Scientist: Which surface does this nanobody cover on its target, the FAD assembly factor SdhE from Gammaproteobacteria?

The target sequence is: MRELDRLLERWLEQGWRASPTDEREAFLRLLDSEDDRLWKWFLGHERSDDPQVDALVQRIRSLPH

The starting nanobody is: AVQLQASGGGFVQPGGSLRLSCAASGFTSLLSVIGWFRQAPGKEREFVSAIELGSGITYYADSVKGRFTISRDNSKNTVYLQMNSLRAEDTATYYCAAAIIPAIAESEFVYWGQGTQVTVSS

Structure prediction before any mutation:
Amino acid sequence: MRELDRLLERWLEQGWRASPTDEREAFLRLLDSEDDRLWKWFLGHERSDDPQVDALVQRIRSLPH
Amino acid sequence: AVQLQASGGGFVQPGGSLRLSCAASGFTSLLSVIGWFRQAPGKEREFVSAIELGSGITYYADSVKGRFTISRDNSKNTVYLQMNSLRAEDTATYYCAAAIIPAIAESEFVYWGQGTQVTVSS
């Protein structure tokens, strides 16, 4: 999934170093998710049941292109 | 998920050689660095060596420079640590670890293997 990987890489470049431990752990849980669920979250078709993952998805979706 | 499998440890006499392998599996596309740490009984875990998977840049702790060589295969899913001129102080459990950003500080390594024992004794 090249497009999803590039989006996640951009957040890693911009946000990871400043993220608190709980946000970093949420990102690792996000990476453990199935690709089709990740796309549903990033397209806005579905929300994660995990509040920390959901908050991170929304933050990543709001990053400038 | 990412899984790291370390292998290649064993018993060796001083001056001998061993080659450790770290095989990464699962969702590996975001891995940026694979490296080796070691921990001897009663000591803190310490950095040994690392390689950036994209650029191929290598890093070594001063204690192992000139004796250890880190390398990767063409797929970049397996990393090797060639350990030559082994000494008793190299005795430790060796852990491979991976980071998802290009950094070698221990806190940036987010995936860890189970370790493989290296024992250097006459």

Colleague: The site is mostly helical, with leucines and aromatic residues among charged side chains. All structures and binding effects here are computed predictions, not experimental findings. Numbering runs sequentially along each chain, with no antibody scheme. Each variant is compared with the template, the best design so far.

Scientist: Say what V110I, in the binder's CDR3, does to the interaction with the target.

Colleague: The starting design has no reliable placement on SdhE, so Val110's partners are unknown. The mutation is predicted to loosen the interaction. Isoleucine keeps valine's branching and adds a carbon, but the variant's placement is also uncertain, so contacts offer no explanation.

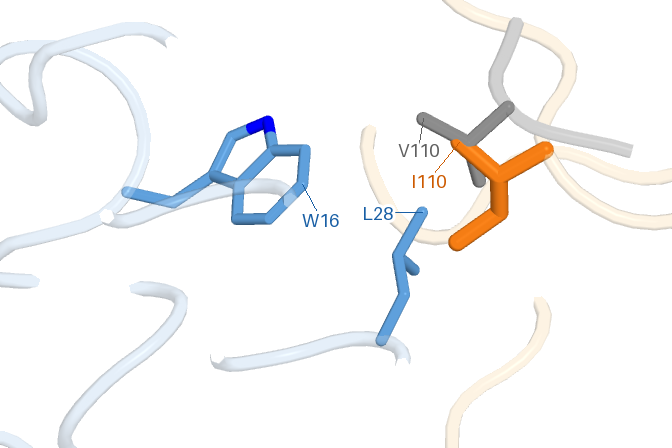
V110I is shown with target Trp16 and Leu28, with the old side chain gray, the new one orange and target residues blue. The close-ups each come from a single predicted structure, whose polar contacts are dashed; the description keeps to bonds found in a majority of the models.

Scientist: Is the E108W variant, also in CDR3, predicted to be the better binder here?

Colleague: What Glu108 touches at the start is unclear. The variant is predicted to be worse. It exchanges a negative charge for a large aromatic ring, and without a dependable pose I can't say which change matters.

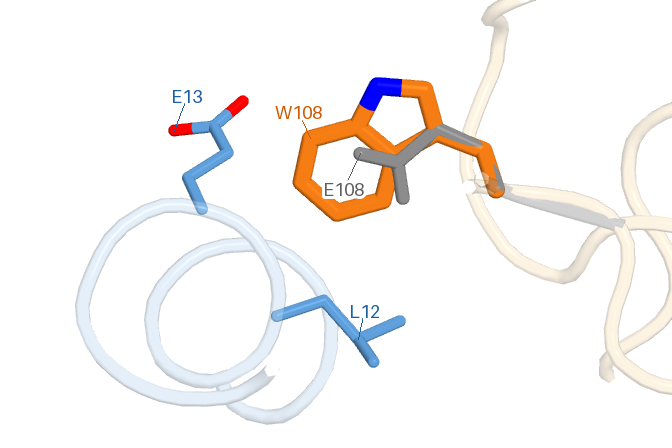
E108W is shown with target Leu12 and Glu13, with the old binder laid onto the new pose.

Scientist: What does L30I, in CDR1, do to the strength of the complex?

Colleague: Leu30 has no trustworthy contacts in this template. The mutation weakens the modelled complex, and the pose stays unsettled. The two residues are the same size, so the position of the branch may matter.

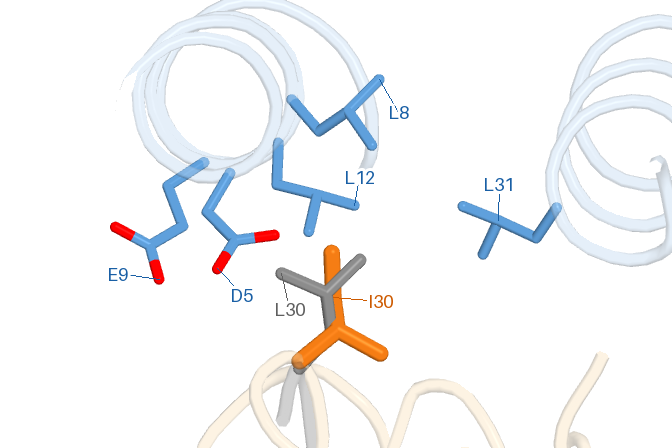
L30I is shown with target Asp5, Leu8, Glu9, Leu12 and Leu31.

Scientist: Would the V110L variant hurt the binder's grip on the target?

Colleague: Val110's surroundings are still undefined. Yes, leucine is expected to weaken binding. It is longer and branches farther from the backbone, but its contacts are too uncertain to explain the loss.

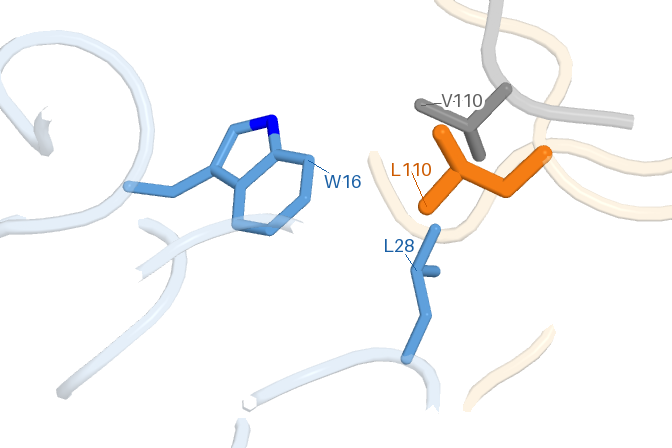
V110L is shown with target Trp16 and Leu28.

Scientist: Say what E108I does to the interaction.

Colleague: Again, I can't assign Glu108 a partner. The predicted interaction loosens, and no clear pose emerges. Isoleucine, like tryptophan, removes the carboxylate, which suggests that hydrophobic bulk is a poor substitute here.

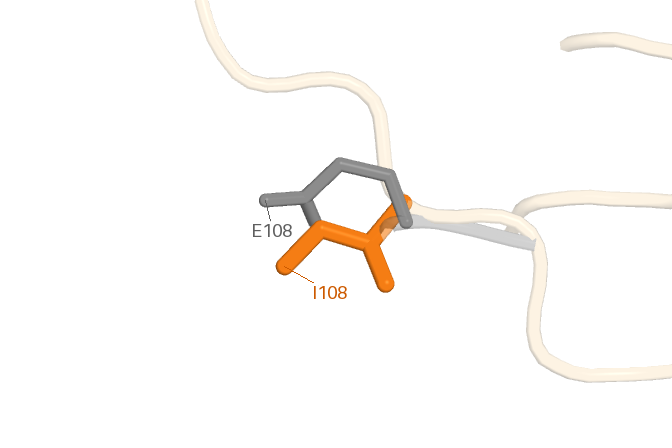
E108I is shown with the old binder laid onto the new pose and no target residue close enough to draw.

Scientist: Is the E108Q variant predicted to bind better?

Colleague: It replaces the same glutamate, whose contacts remain unknown. No, it is predicted to bind worse. Glutamine keeps roughly the shape and can still hydrogen bond, so the missing charge is a plausible cause, though there is no firm pose to check.

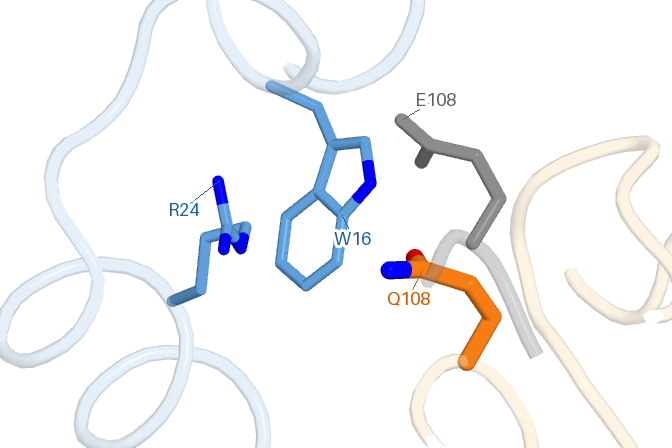
E108Q is shown with target Trp16 and Arg24.

Scientist: What does V110W do to the strength of the complex?

Colleague: Val110 still can't be located against the target. Tryptophan weakens the computed complex. Its ring system may be hard to accommodate, but this variant's position is doubtful too.

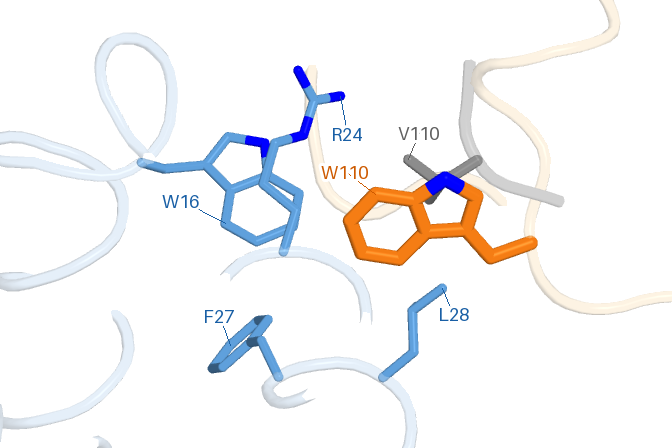
V110W is shown with target Trp16, Arg24, Phe27 and Leu28.

Scientist: Would F27W, in the binder's CDR1, hurt its grip?

Colleague: The binder's Phe27 has no reliably known neighbors on the target. No, predicted binding holds about steady. The larger aromatic ring brings neither a settled pose nor a clear advantage, so the starting design remains the template.

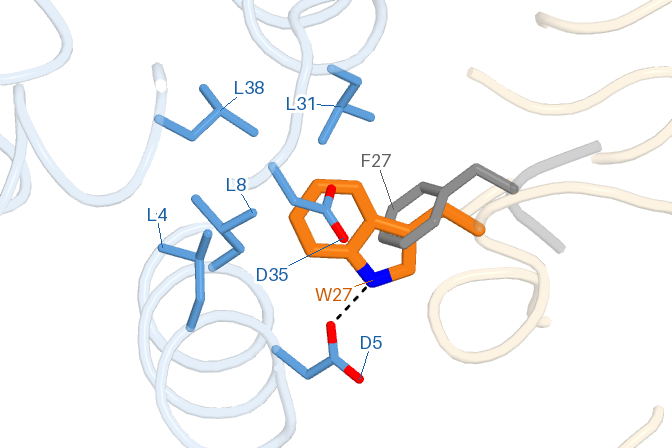
F27W is shown with target Leu4, Asp5, Leu8, Leu31, Asp35 and Leu38.

Scientist: Say what V110Y does to the interaction.

Colleague: Val110's contacts are unresolved, as before. Tyrosine loosens the modelled interaction and leaves the placement uncertain. Every replacement here so far is larger than valine, so space may be limited.

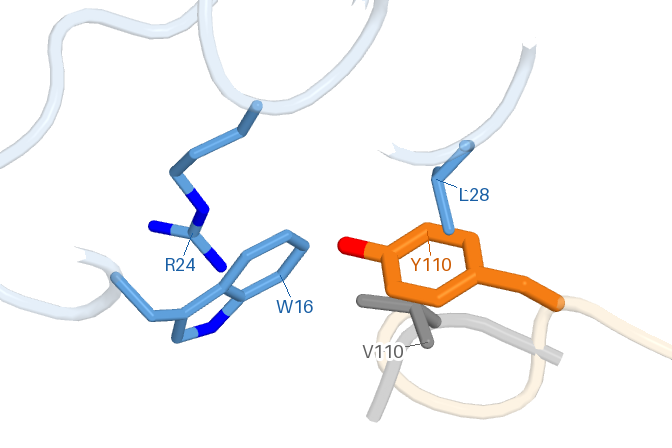
V110Y is shown with target Trp16, Arg24 and Leu28.

Scientist: Is the F27Y variant predicted to be the better binder?

Colleague: The binder's Phe27 again has no contacts I can trust. Yes, this variant is predicted to be better, and it becomes the template. There is now a credible pose, in which Tyr27 hydrogen bonds to target Asp5 and rests against both Asp5 and Leu31. The added hydroxyl probably helps by giving that acidic residue a donor, which phenylalanine lacks and tryptophan holds in a different position.

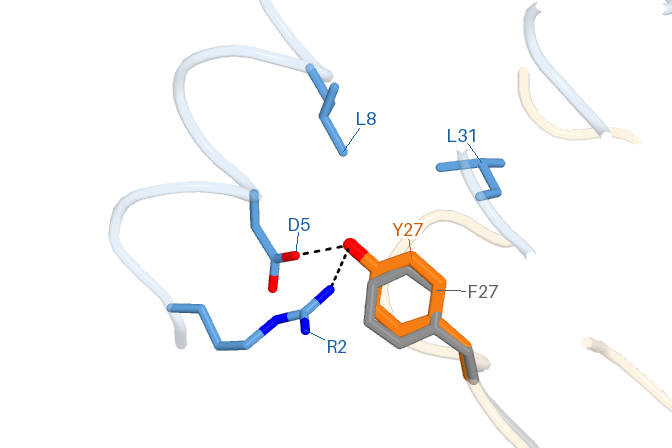
F27Y is shown with target Arg2, Asp5, Leu8 and Leu31.

Scientist: What does I100L, in CDR3, do to the strength of the complex?

Colleague: Ile100 sits against a hydrophobic patch formed by target Leu12, Trp16 and Phe27. The mutation greatly strengthens the predicted complex and joins F27Y in the template. Leu100 touches the same residues, so the contacts alone don't explain the gain. Moving the branch away from the backbone may let the side chain settle more comfortably.

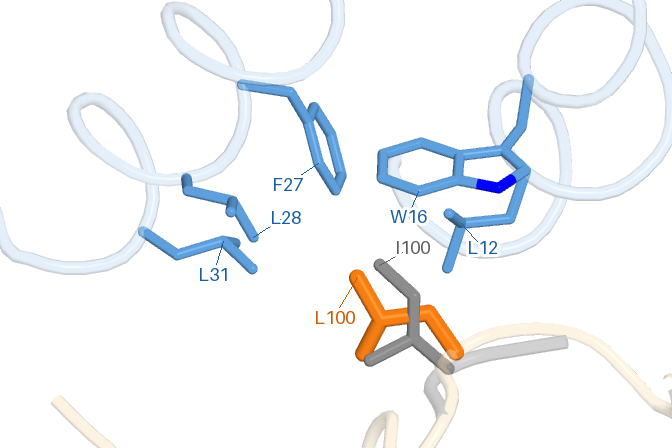
I100L is shown with target Leu12, Trp16, Phe27, Leu28 and Leu31.

Scientist: On this template, would V110W hurt the binder's grip?

Colleague: Val110 now lies against target Trp16 and Leu28. Yes, the mutation is expected to weaken binding, so valine stays. Trp110 keeps those partners and reaches target Arg24 and Glu25, while binder Tyr111 gains contact with Leu28. Touching more of the target need not mean fitting it better, and the bulky ring may strain the packing nearby.

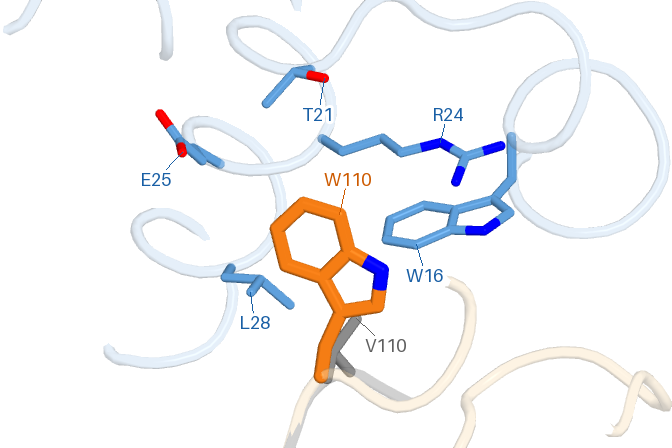
V110W is shown with target Trp16, Thr21, Arg24, Glu25 and Leu28.

Scientist: Say what Y27R does to the interaction.

Colleague: Tyr27 hydrogen bonds to target Asp5 and leans on Asp5 and Leu31. Arginine tightens the predicted interaction and is carried forward with Leu100. In place of the tyrosine's contacts, Arg27 forms a salt bridge with target Asp35 and hydrogen bonds to the backbone of target Leu31 and Ser33. Its long, positively charged side chain seems well suited to a spot where backbone carbonyls and a carboxylate lie close together.

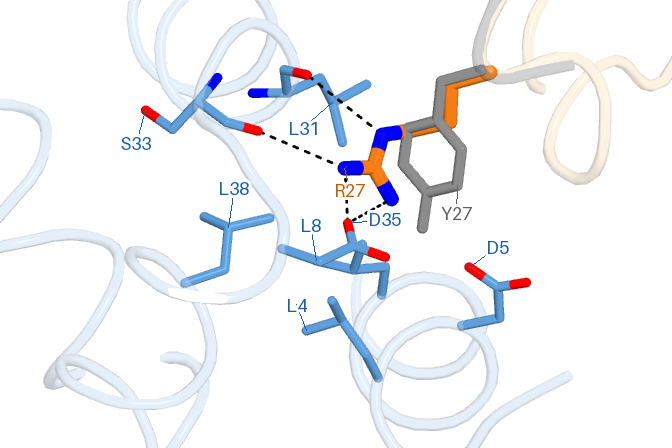
Y27R is shown with target residues including Asp5, Leu31, Ser33 and Asp35.

Scientist: Is the V110A variant predicted to be the better binder?

Colleague: Val110 touches target Trp16 and Leu28. No, alanine is predicted to be worse. Ala110 keeps Leu28 but loses Trp16, and a new contact between binder Tyr111 and Leu28 apparently doesn't compensate. Since the larger residues also fare worse, valine seems big enough to reach both partners without crowding them.

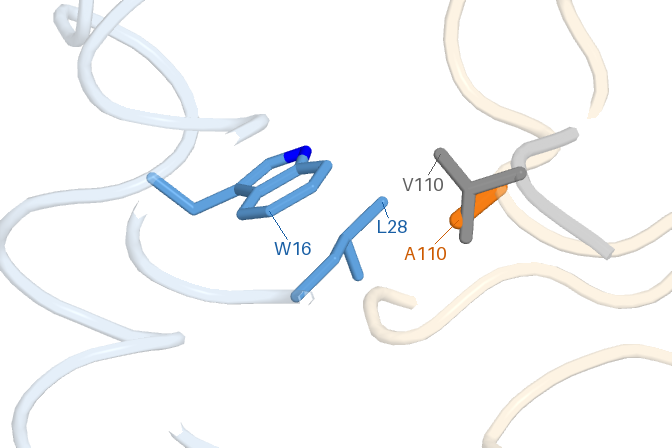
V110A is shown with target Trp16 and Leu28.

Scientist: What does L100Y do to the strength of the complex?

Colleague: Leu100 nestles among target Leu12, Trp16 and Phe27. Tyrosine sharply weakens the modelled complex, so leucine stays. Tyr100 keeps Leu12 and Trp16 but trades Phe27 for target Leu28 and Leu31, and binder Val110 loses its contact with Leu28. The rigid ring and its polar hydroxyl probably fit this hydrophobic patch poorly and disturb the neighboring packing.

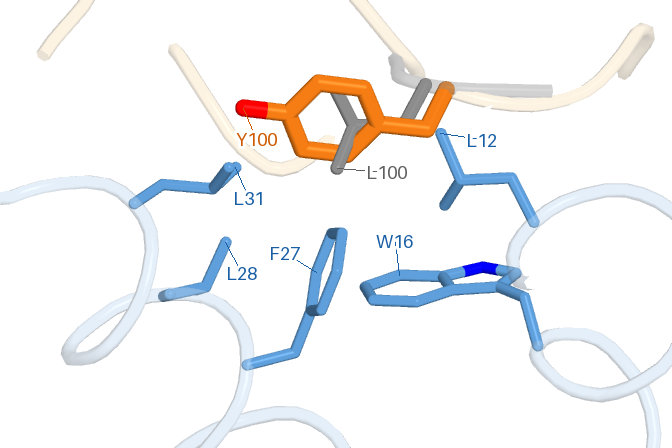
L100Y is shown with target Leu12, Trp16, Phe27, Leu28 and Leu31.

Scientist: Would S107A, in CDR3, hurt the binder's grip?

Colleague: Ser107 only grazes target Arg24. No, binding is predicted to hold about steady, and the template is unchanged. Ala107 brushes Arg24 just as lightly, which suggests that the serine hydroxyl contributes little.

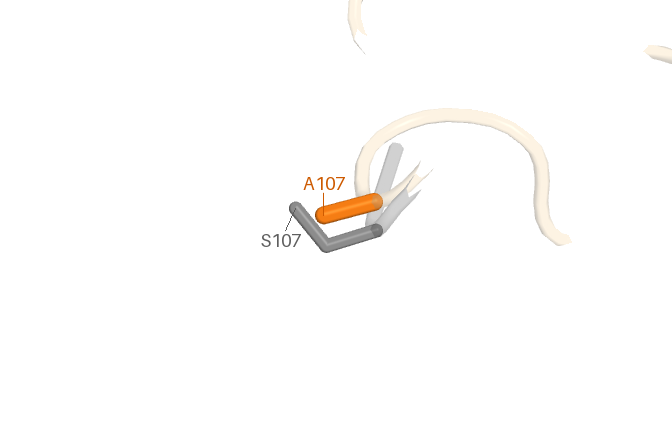
S107A is shown with no target residue close enough to draw.

Scientist: Say what S29K, in CDR1, does to the interaction.

Colleague: Ser29 hydrogen bonds to target Asp5. Nothing notable happens to the predicted interaction strength, so serine stays. Lys29 lacks that bond and only skims target Asp5 and Glu9. Elsewhere, binder Ala1 gains a backbone-to-backbone hydrogen bond with target Leu31, while binder Leu30 loses contact with Glu9. These changes may roughly cancel, and the lysine forms no salt bridge despite its acidic neighbors.

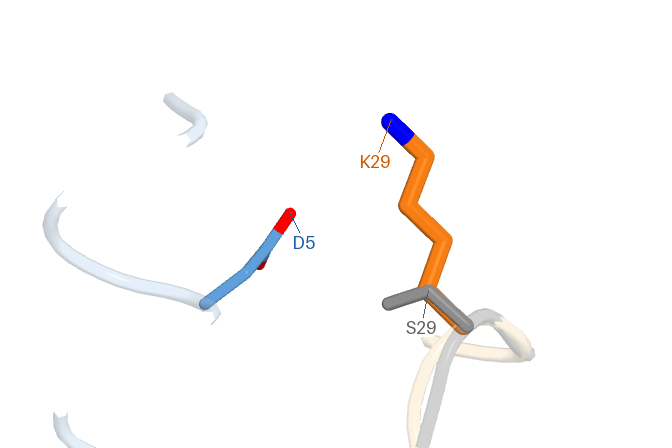
S29K is shown with target Asp5.

Scientist: Which design comes out best overall?

Colleague: The one carrying F27R, reached by way of tyrosine, and I100L. It is predicted to bind far better than the start, with moderate confidence in the modelled interface.

Its sequence is: AVQLQASGGGFVQPGGSLRLSCAASGRTSLLSVIGWFRQAPGKEREFVSAIELGSGITYYADSVKGRFTISRDNSKNTVYLQMNSLRAEDTATYYCAAALIPAIAESEFVYWGQGTQVTVSS

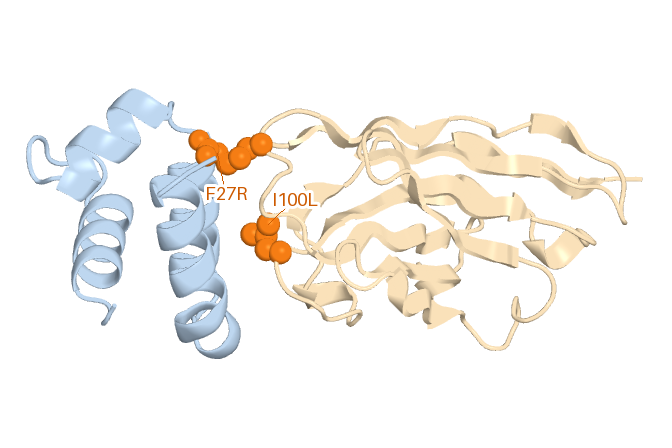
The whole final complex is shown with the target pale blue, the binder pale orange and the side chains changed by F27R and I100L as orange spheres.

Scientist: So what does this target want from a binder?

Colleague: The predictions favor closely fitted aliphatic side chains on its hydrophobic patch. In CDR3, that means leucine at 100 against target Leu12, Trp16 and Phe27, and valine at 110 against target Trp16 and Leu28. Binder Ile101 also meets target Trp16 and Arg17, though no variant tests it. In CDR1, leucine is preferred to isoleucine at 30, where it lies against target Leu8, Glu9, Leu12 and Leu31.

Around that patch, they favor charges that reach specific partners. Arginine at binder position 27 engages target Asp35 and the nearby backbone. Glutamate at 108 forms a salt bridge with target Arg24 and hydrogen bonds to Trp16 in the final model, which may explain why even glutamine falls short in the starting design. Binder positions 29 and 107 look more tolerant, at least of lysine and alanine respectively.

The predictions argue against removing the charge at 108, enlarging or shrinking Val110, and placing isoleucine or tyrosine at 100. On this surface, they favor a matching shape over extra bulk.